Client: The target is a YCII-related domain-containing protein from Gammaproteobacteria: MAEFAPSIDKLSEKVFLVLAYDDDSNRSVRESHLDEHLEFIEMNYQRYLTCGPLRLPEERKIIGSFFMVCAENEEVLNEFLKQDPYFKNELYEKIRILNATPAAGSWMGGVIWNNAEEIRPNAS

The starting nanobody is: EVQLLESGGGLVQPGGSLRLSCAASGRTSDIQGMGWFRQAPGKGREFVATIYMKDGATYYGDSVKGRFTISRDNSKNTAYLQMNSLRAEDTAVYYCAATDGYLRHVDRQELYDYWGQGTQVTVSS

Computed backbone of the complex, before any changes:
Amino acid sequence: MAEFAPSIDKLSEKVFLVLAYDDDSNRSVRESHLDEHLEFIEMNYQRYLTCGPLRLPEERKIIGSFFMVCAENEEVLNEFLKQDPYFKNELYEKIRILNATPAAGSWMGGVIWNNAEEIRPNAS
Amino acid sequence: EVQLLESGGGLVQPGGSLRLSCAASGRTSDIQGMGWFRQAPGKGREFVATIYMKDGATYYGDSVKGRFTISRDNSKNTAYLQMNSLRAEDTAVYYCAATDGYLRHVDRQELYDYWGQGTQVTVSS
């Protein structure tokens, strides 16, 4: 038998997955601006679906951060991100930005489809 | 995996022009930016130019500003470097490079993920 998951609503806003990798020569910013960064995240938490630090598997060193951010477009996203103390103080040397569709997950409470035709590319 | 293939190098007189092309193949959806570095004999690699494929933003090394123009054709996954007013000191092997992200420092070669084999440009009277 196939497993069954609850059907939930698709998010109405565009979501960006932002992968930001630390500049090793500026890694001290991660500690020195931590309090301001956490305050920024707390004050703006509703703009994030989730975010957090990145590590290579089985390693303790933080190598970057990921952010899943709700924004109308990439311009709005960038104006928002640049206000984060970690971006402001040049912690990151490389940033990859992707559009994402949050479609399934335990924290979301299910899947956004009732059947495959609802999610199939070029179908609605 | 991405492969980069440069073309358009050659011999040119001072004051002349050349146009370099860099065609990307393979997993080209990984590419956010493309650019050129150059290496003259006995020197390290010097940043020349980078263009971001989505928005077309361009960046130039100080030694080439005003003389070189980088452009792209997204339908061909290709970047072009138009080199005008060439000088003897522009003589170098020109390497195409590509990155999968937005770089705070476009002039740091270690931040580029993919590299071409290089094409020789010689400016000689």

How does it sit?

Consultant: All structures and outcomes here are computed by a model, and none is measured. Numbering runs sequentially along each chain. The binder's CDR3 lies along a target strand, with Tyr102 and Arg104 making backbone hydrogen bonds to target Ile95 and Glu93. Salt bridges surround this pairing, including Asp30 of CDR1 to target Arg96 and Lys54 of CDR2 to target Glu74.

Client: What does Ala57Ser + Gln109Glu do to the binder? Neither original residue keeps contact with the target.

Consultant: It is predicted to be tolerated, with no gain. The replacements, in CDR2 and CDR3, make no lasting contact either. The starting design remains the incumbent.

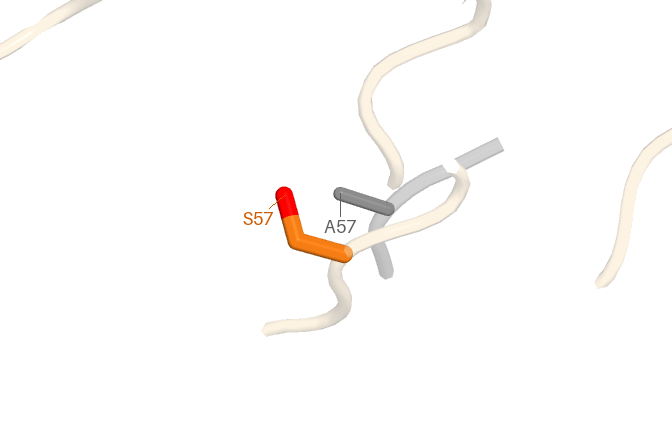
Ala57Ser has no target residue near enough to draw; close-ups show old side chains gray, new ones orange and target residues blue. These views use one predicted model apiece and draw its polar contacts as dashes; the text goes by what most predictions agree on, which may be fewer bonds.

Client: And Tyr102Leu + Leu103Phe? Tyr102 rests against target Ile97, and Leu103 against target Lys94.

Consultant: This mutant is far less likely to bind, by the model, which cannot place it reliably. Either edit might upset the strand pairing.

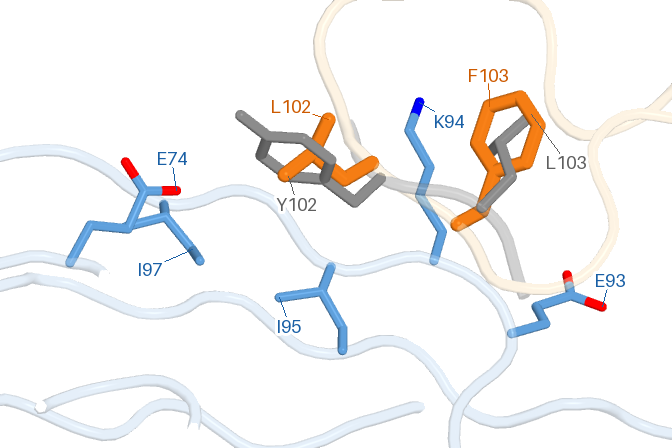
Tyr102Leu + Leu103Phe is shown with target Glu74, Glu93, Lys94, Ile95 and Ile97.

Client: What about Asp100Trp + Arg104Leu? Asp100 forms a salt bridge with target Lys94, as Arg104 does with target Asp23 and Glu90.

Consultant: The pair is predicted to be tolerated, and the incumbent stays. Those bridges go, but Trp100 lies against target Tyr21, Lys94 and Arg96, while Leu104 keeps the backbone bond and the packing against target Glu90 and Glu93. Binder Leu111 adds a backbone hydrogen bond to target Lys94. The new contacts may offset the lost charge pairs.

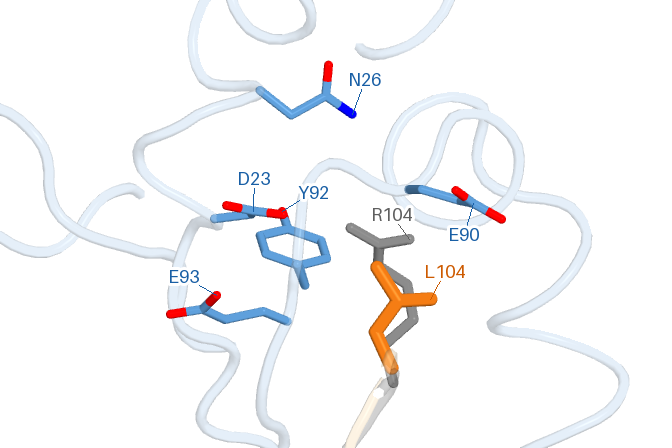
Arg104Leu appears with target Asp23, Glu90 and Glu93.

Client: Arg104His + Arg108Val? Both arginines pair with target acids, Arg108 with Glu93.

Consultant: By the model, it is less likely to bind. No dependable pose emerges, perhaps because two positive charges facing an acidic patch are gone.

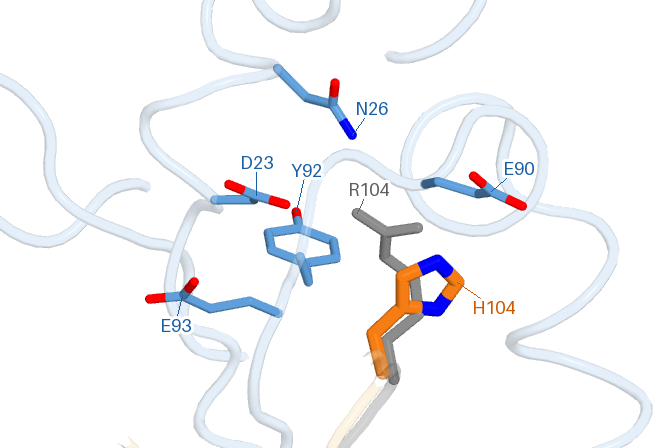
Arg104His is drawn beside target Asp23, Glu90 and Glu93.

Client: Take Thr99Asp + Tyr102Asp + Arg104Lys + Arg108Phe. Thr99 grazes target Lys94, Tyr102 meets target Ile97, and the arginines hold that patch.

Consultant: The combination is predicted to be severely damaging, leaving no trustworthy placement. Aspartate seems ill suited to the nonpolar contact at 102, but no edit is isolated.

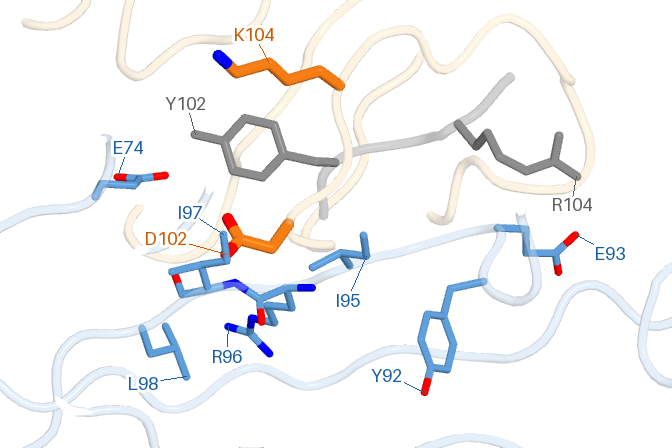
Arg104Lys + Tyr102Asp is overlaid on the incumbent's pose, near target Glu93, Ile95 and Ile97.

Client: How about Asp30Ile + Val106Thr? Asp30 pairs with target Arg96, while Val106 has no regular partner.

Consultant: The model finds it about as likely to bind, so the incumbent stands. Neither new residue holds the target, suggesting that the Asp30 bridge is dispensable.

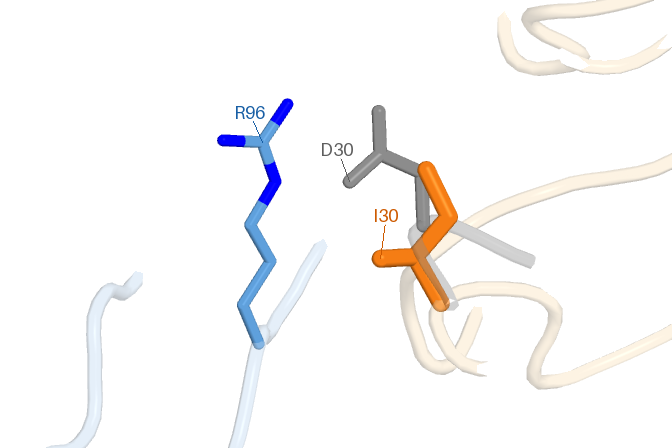
Asp30Ile is shown with target Arg96.

Client: And Tyr102Trp alone? The tyrosine touches target Ile97 and bonds to the backbone of target Ile95.

Consultant: This edit is predicted to be advantageous and is carried forward. Trp102 keeps the backbone bond and now packs against target Ile95. Its larger ring probably covers that nonpolar spot better.

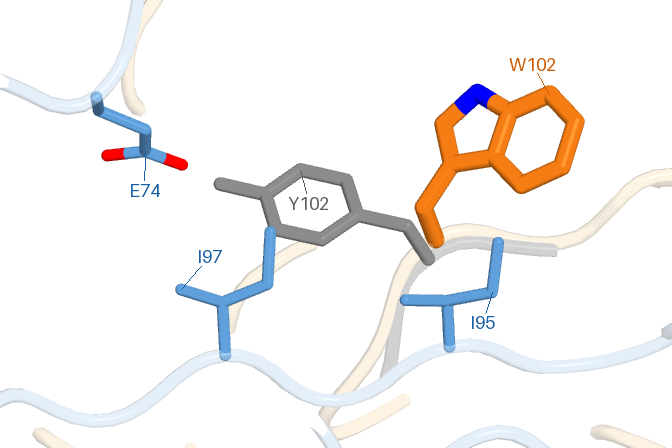
Tyr102Trp appears with target Glu74, Ile95 and Ile97.

Client: Asp30Ile + Thr99His + Leu103His + Glu110Ser? Asp30 bridges to target Arg96, Thr99 brushes target Lys94, Leu103 leans on that lysine, and Glu110 has no stable contact.

Consultant: Binding becomes much less likely, by the model, and the pose is uncertain. Since Asp30Ile is tolerated in an earlier mutant, suspicion leans toward the histidines, which may fit poorly against the lysine's hydrocarbon stem.

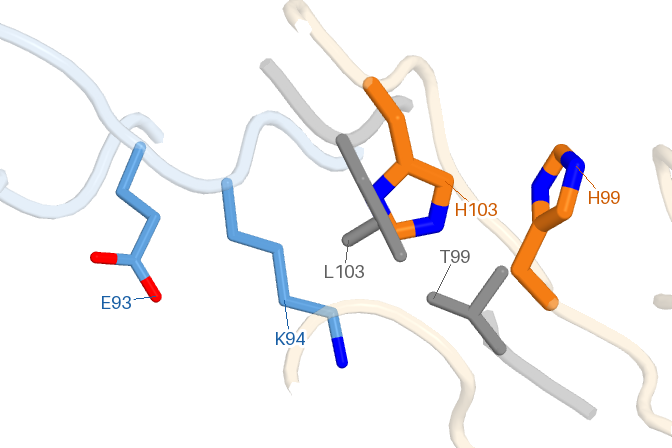
Leu103His + Thr99His is drawn with target Glu93 and Lys94.

Client: What of Leu111Phe? The leucine sits against target Glu93.

Consultant: It is predicted to be damaging. Phe111 reaches target Glu93 and Lys94, and binder His105 gains hydrogen bonds and packing with that glutamate, but binder Arg104 loses a hydrogen bond to the backbone of target Tyr92. The ring may shift the loop unfavorably despite the added contacts.

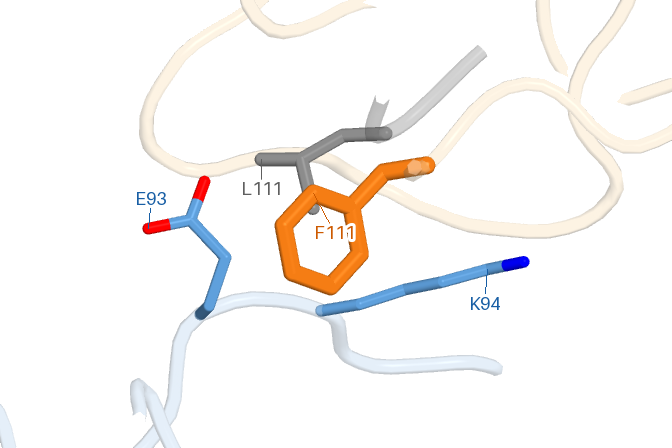
Leu111Phe is shown beside target Glu93 and Lys94.

Client: Thr99Ile + Gly101Leu? Both originals skim target Lys94, and the glycine also skims target Ile95 and Arg96.

Consultant: The model rates it far less likely to bind and settles on no pose. Leucine may be too bulky so near the strand, though Ile99 could also be responsible.

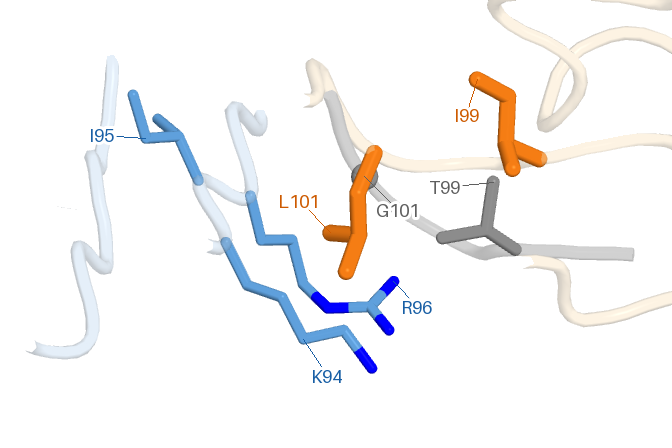
Gly101Leu + Thr99Ile appears with target Lys94, Ile95 and Arg96.

Client: And Gly101Ala + Leu103Ile, changing that same glycine and the leucine on target Lys94?

Consultant: This mutant is more likely to bind, by the model, and becomes the incumbent. Ala101 nestles against target Lys94 and Arg96, and Ile103 stays on the lysine. Binder His105 gains a hydrogen bond to target Asp23, and the Leu111 backbone gains one to target Lys94, which loses its bridge to binder Asp100. A methyl group may fill a small gap, but the edits' contributions cannot be separated.

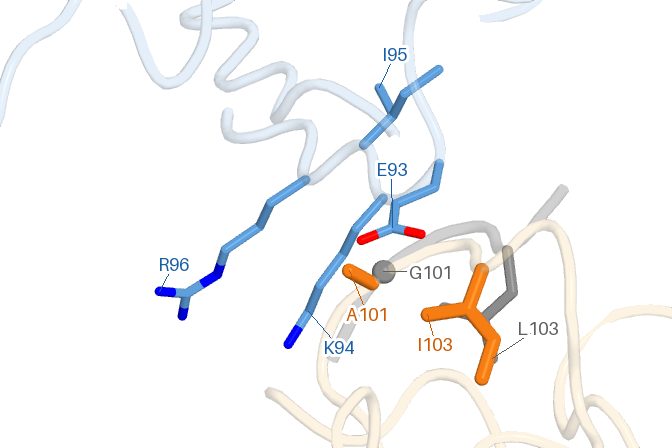
Gly101Ala + Leu103Ile is drawn along target Glu93 to Arg96.

Client: Leu111Ile? The leucine now has that backbone bond plus its contact with target Glu93.

Consultant: The edit is predicted to be damaging. Ile111 keeps the bond but packs against target Lys94 instead. Branching nearer the backbone may cost it the fit against the glutamate.

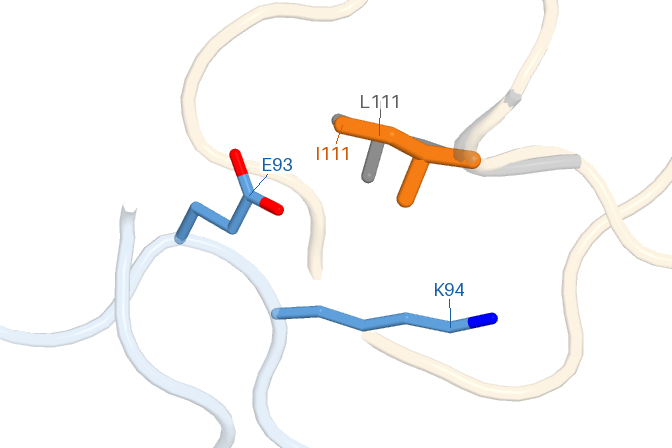
Leu111Ile is shown with target Glu93 and Lys94.

Client: Consider Ile31Leu + Thr99Ala + Ala101Pro + Trp102Tyr. Ile31 has no lasting contact, Thr99 hardly reaches target Lys94, and Ala101 and Trp102 lie on the strand.

Consultant: Heavy damage is predicted, with no reliable pose. Proline may distort the backbone beside the strand pairing, and Tyr102 undoes an earlier gain.

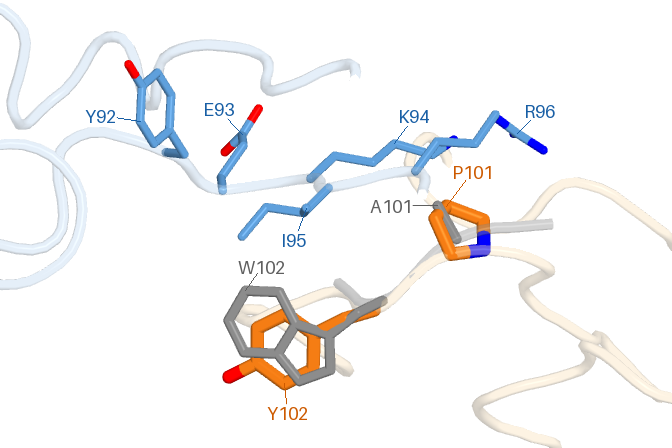
Ala101Pro + Trp102Tyr appears along target Tyr92 to Arg96.

Client: Arg104Ser + Leu111Ile? Arg104 now bridges to target Glu90 and bonds to the backbones of target Tyr92 and Glu93. Leu111 touches target Glu93 and Lys94.

Consultant: It is far less likely to bind, by the model, and its placement is unresolved. Leu111Ile is unfavorable alone, and serine probably adds to the loss by falling short of the acids.

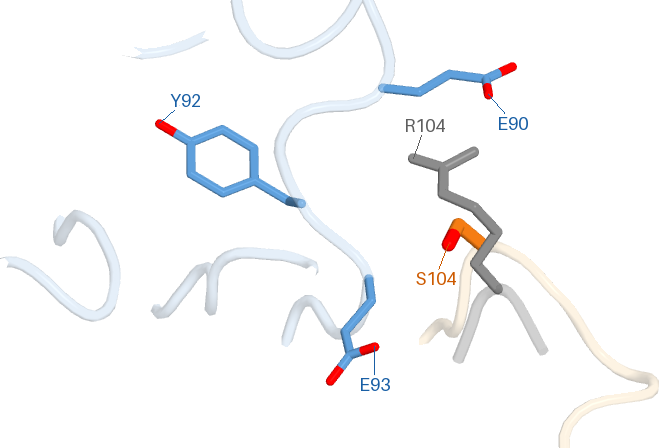
Arg104Ser is drawn with target Glu90, Tyr92 and Glu93.

Client: What does Arg104Met do at those same arginine contacts?

Consultant: Even alone, it is predicted to be very damaging, with no convincing pose. Methionine is long but neutral, which suggests charge matters in this incumbent. Leu104 is tolerated in the earlier setting, possibly because Trp100 compensates.

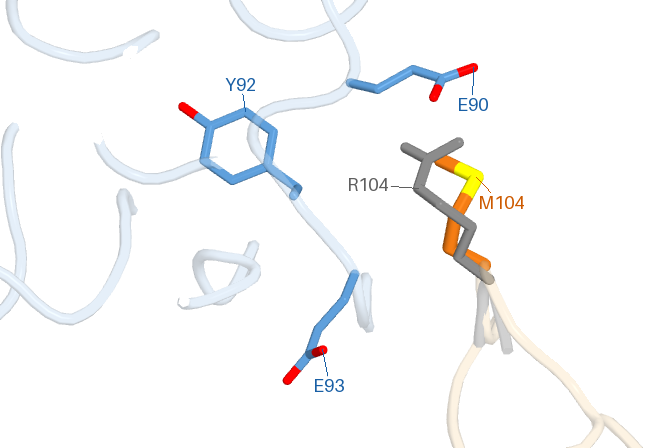
Arg104Met is shown beside target Glu90, Tyr92 and Glu93.

Client: And Arg104Ile + Leu111Tyr, replacing the arginine on target Glu90 and the leucine on target Glu93?

Consultant: The model makes binding much less likely and offers no firm placement. Lost charge at 104 and a ring at 111 plausibly both hurt, echoing the single edits.

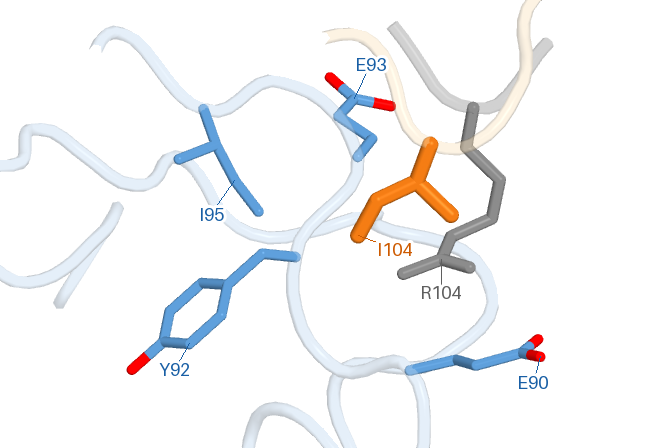
Arg104Ile appears with target Glu90, Tyr92 and Glu93.

Client: What about Asp30Gly + Gln32Leu in CDR1? Asp30 pairs with target Arg96, and Gln32 has no consistent partner.

Consultant: The pair is predicted to be advantageous and joins the incumbent. Neither new residue stays in contact. Target Arg96 gains a salt bridge to binder Asp113 and loses packing with binder Asp100, while binder Lys54 lets go of target Glu74. These shifts do not clearly explain the gain.

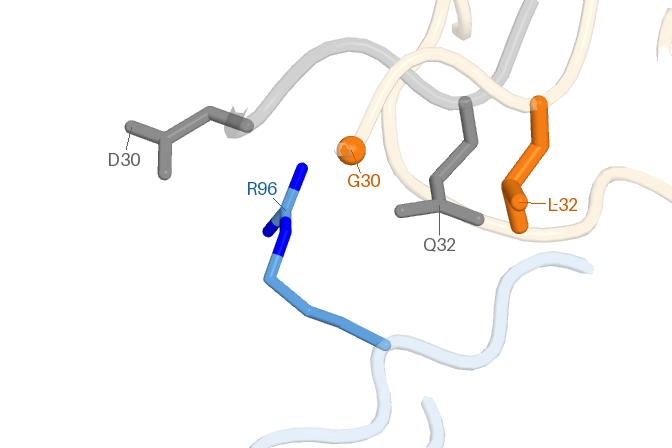
Asp30Gly + Gln32Leu is drawn with target Arg96.

Client: Lys54Glu + Arg104Lys + His105Tyr + Arg108Lys? Lys54 is now free, Arg104 bridges to target Glu90, His105 bonds to target Asp23, and Arg108 bridges to target Asp23 and Glu93.

Consultant: By the model, this mutant is more likely to bind, and it is kept. Lys104 bridges to target Asp23 and Glu90, bonds to the latter's backbone and preserves the strand pairing. Tyr105 keeps the hydrogen bond and adds packing against target Asp23 and Glu93. Lys108 bridges to target Glu93, and Glu54 stays free. Retained charge with extra packing may explain the gain, though no single edit can be credited.

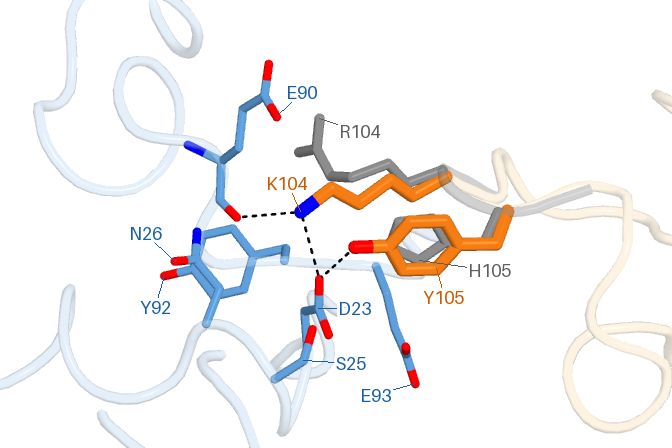
Arg104Lys + His105Tyr is shown with target Asp23, Glu90, Tyr92 and Glu93.

Client: Which design is best overall?

Consultant: That mutant, which by the model is far more likely to bind than the start: EVQLLESGGGLVQPGGSLRLSCAASGRTSGILGMGWFRQAPGKGREFVATIYMEDGATYYGDSVKGRFTISRDNSKNTAYLQMNSLRAEDTAVYYCAATDAWIKYVDKQELYDYWGQGTQVTVSS

It carries Asp30Gly + Gln32Leu + Lys54Glu + Gly101Ala + Tyr102Trp + Leu103Ile + Arg104Lys + His105Tyr + Arg108Lys, and its interface is predicted with confidence.

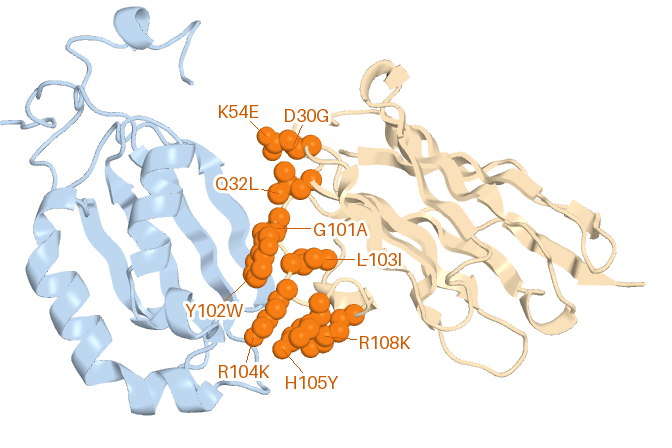
The whole complex shows the target pale blue, the binder pale orange and side chains that differ from the start as orange spheres.

Client: So what does this target want?

Consultant: The predictions favor a CDR3 whose backbone at 102 and 104 pairs with target Ile95 and Glu93. Along that strand they prefer a small alanine at 101, tryptophan at 102, an aliphatic side chain at 103 and leucine at 111. Around it they favor complementary charges: positive residues at 104 and 108, with tyrosine at 105, facing target Asp23, Glu90 and Glu93, and aspartates at 100 and 113 facing the basic patch of target Lys94 and Arg96.

They argue against removing the charge at 104 without compensation, and against rings or isoleucine at 111. Leucine or proline at 101, rings at 103 and replacements for Thr99 also look risky, though these appear only in combination with other edits.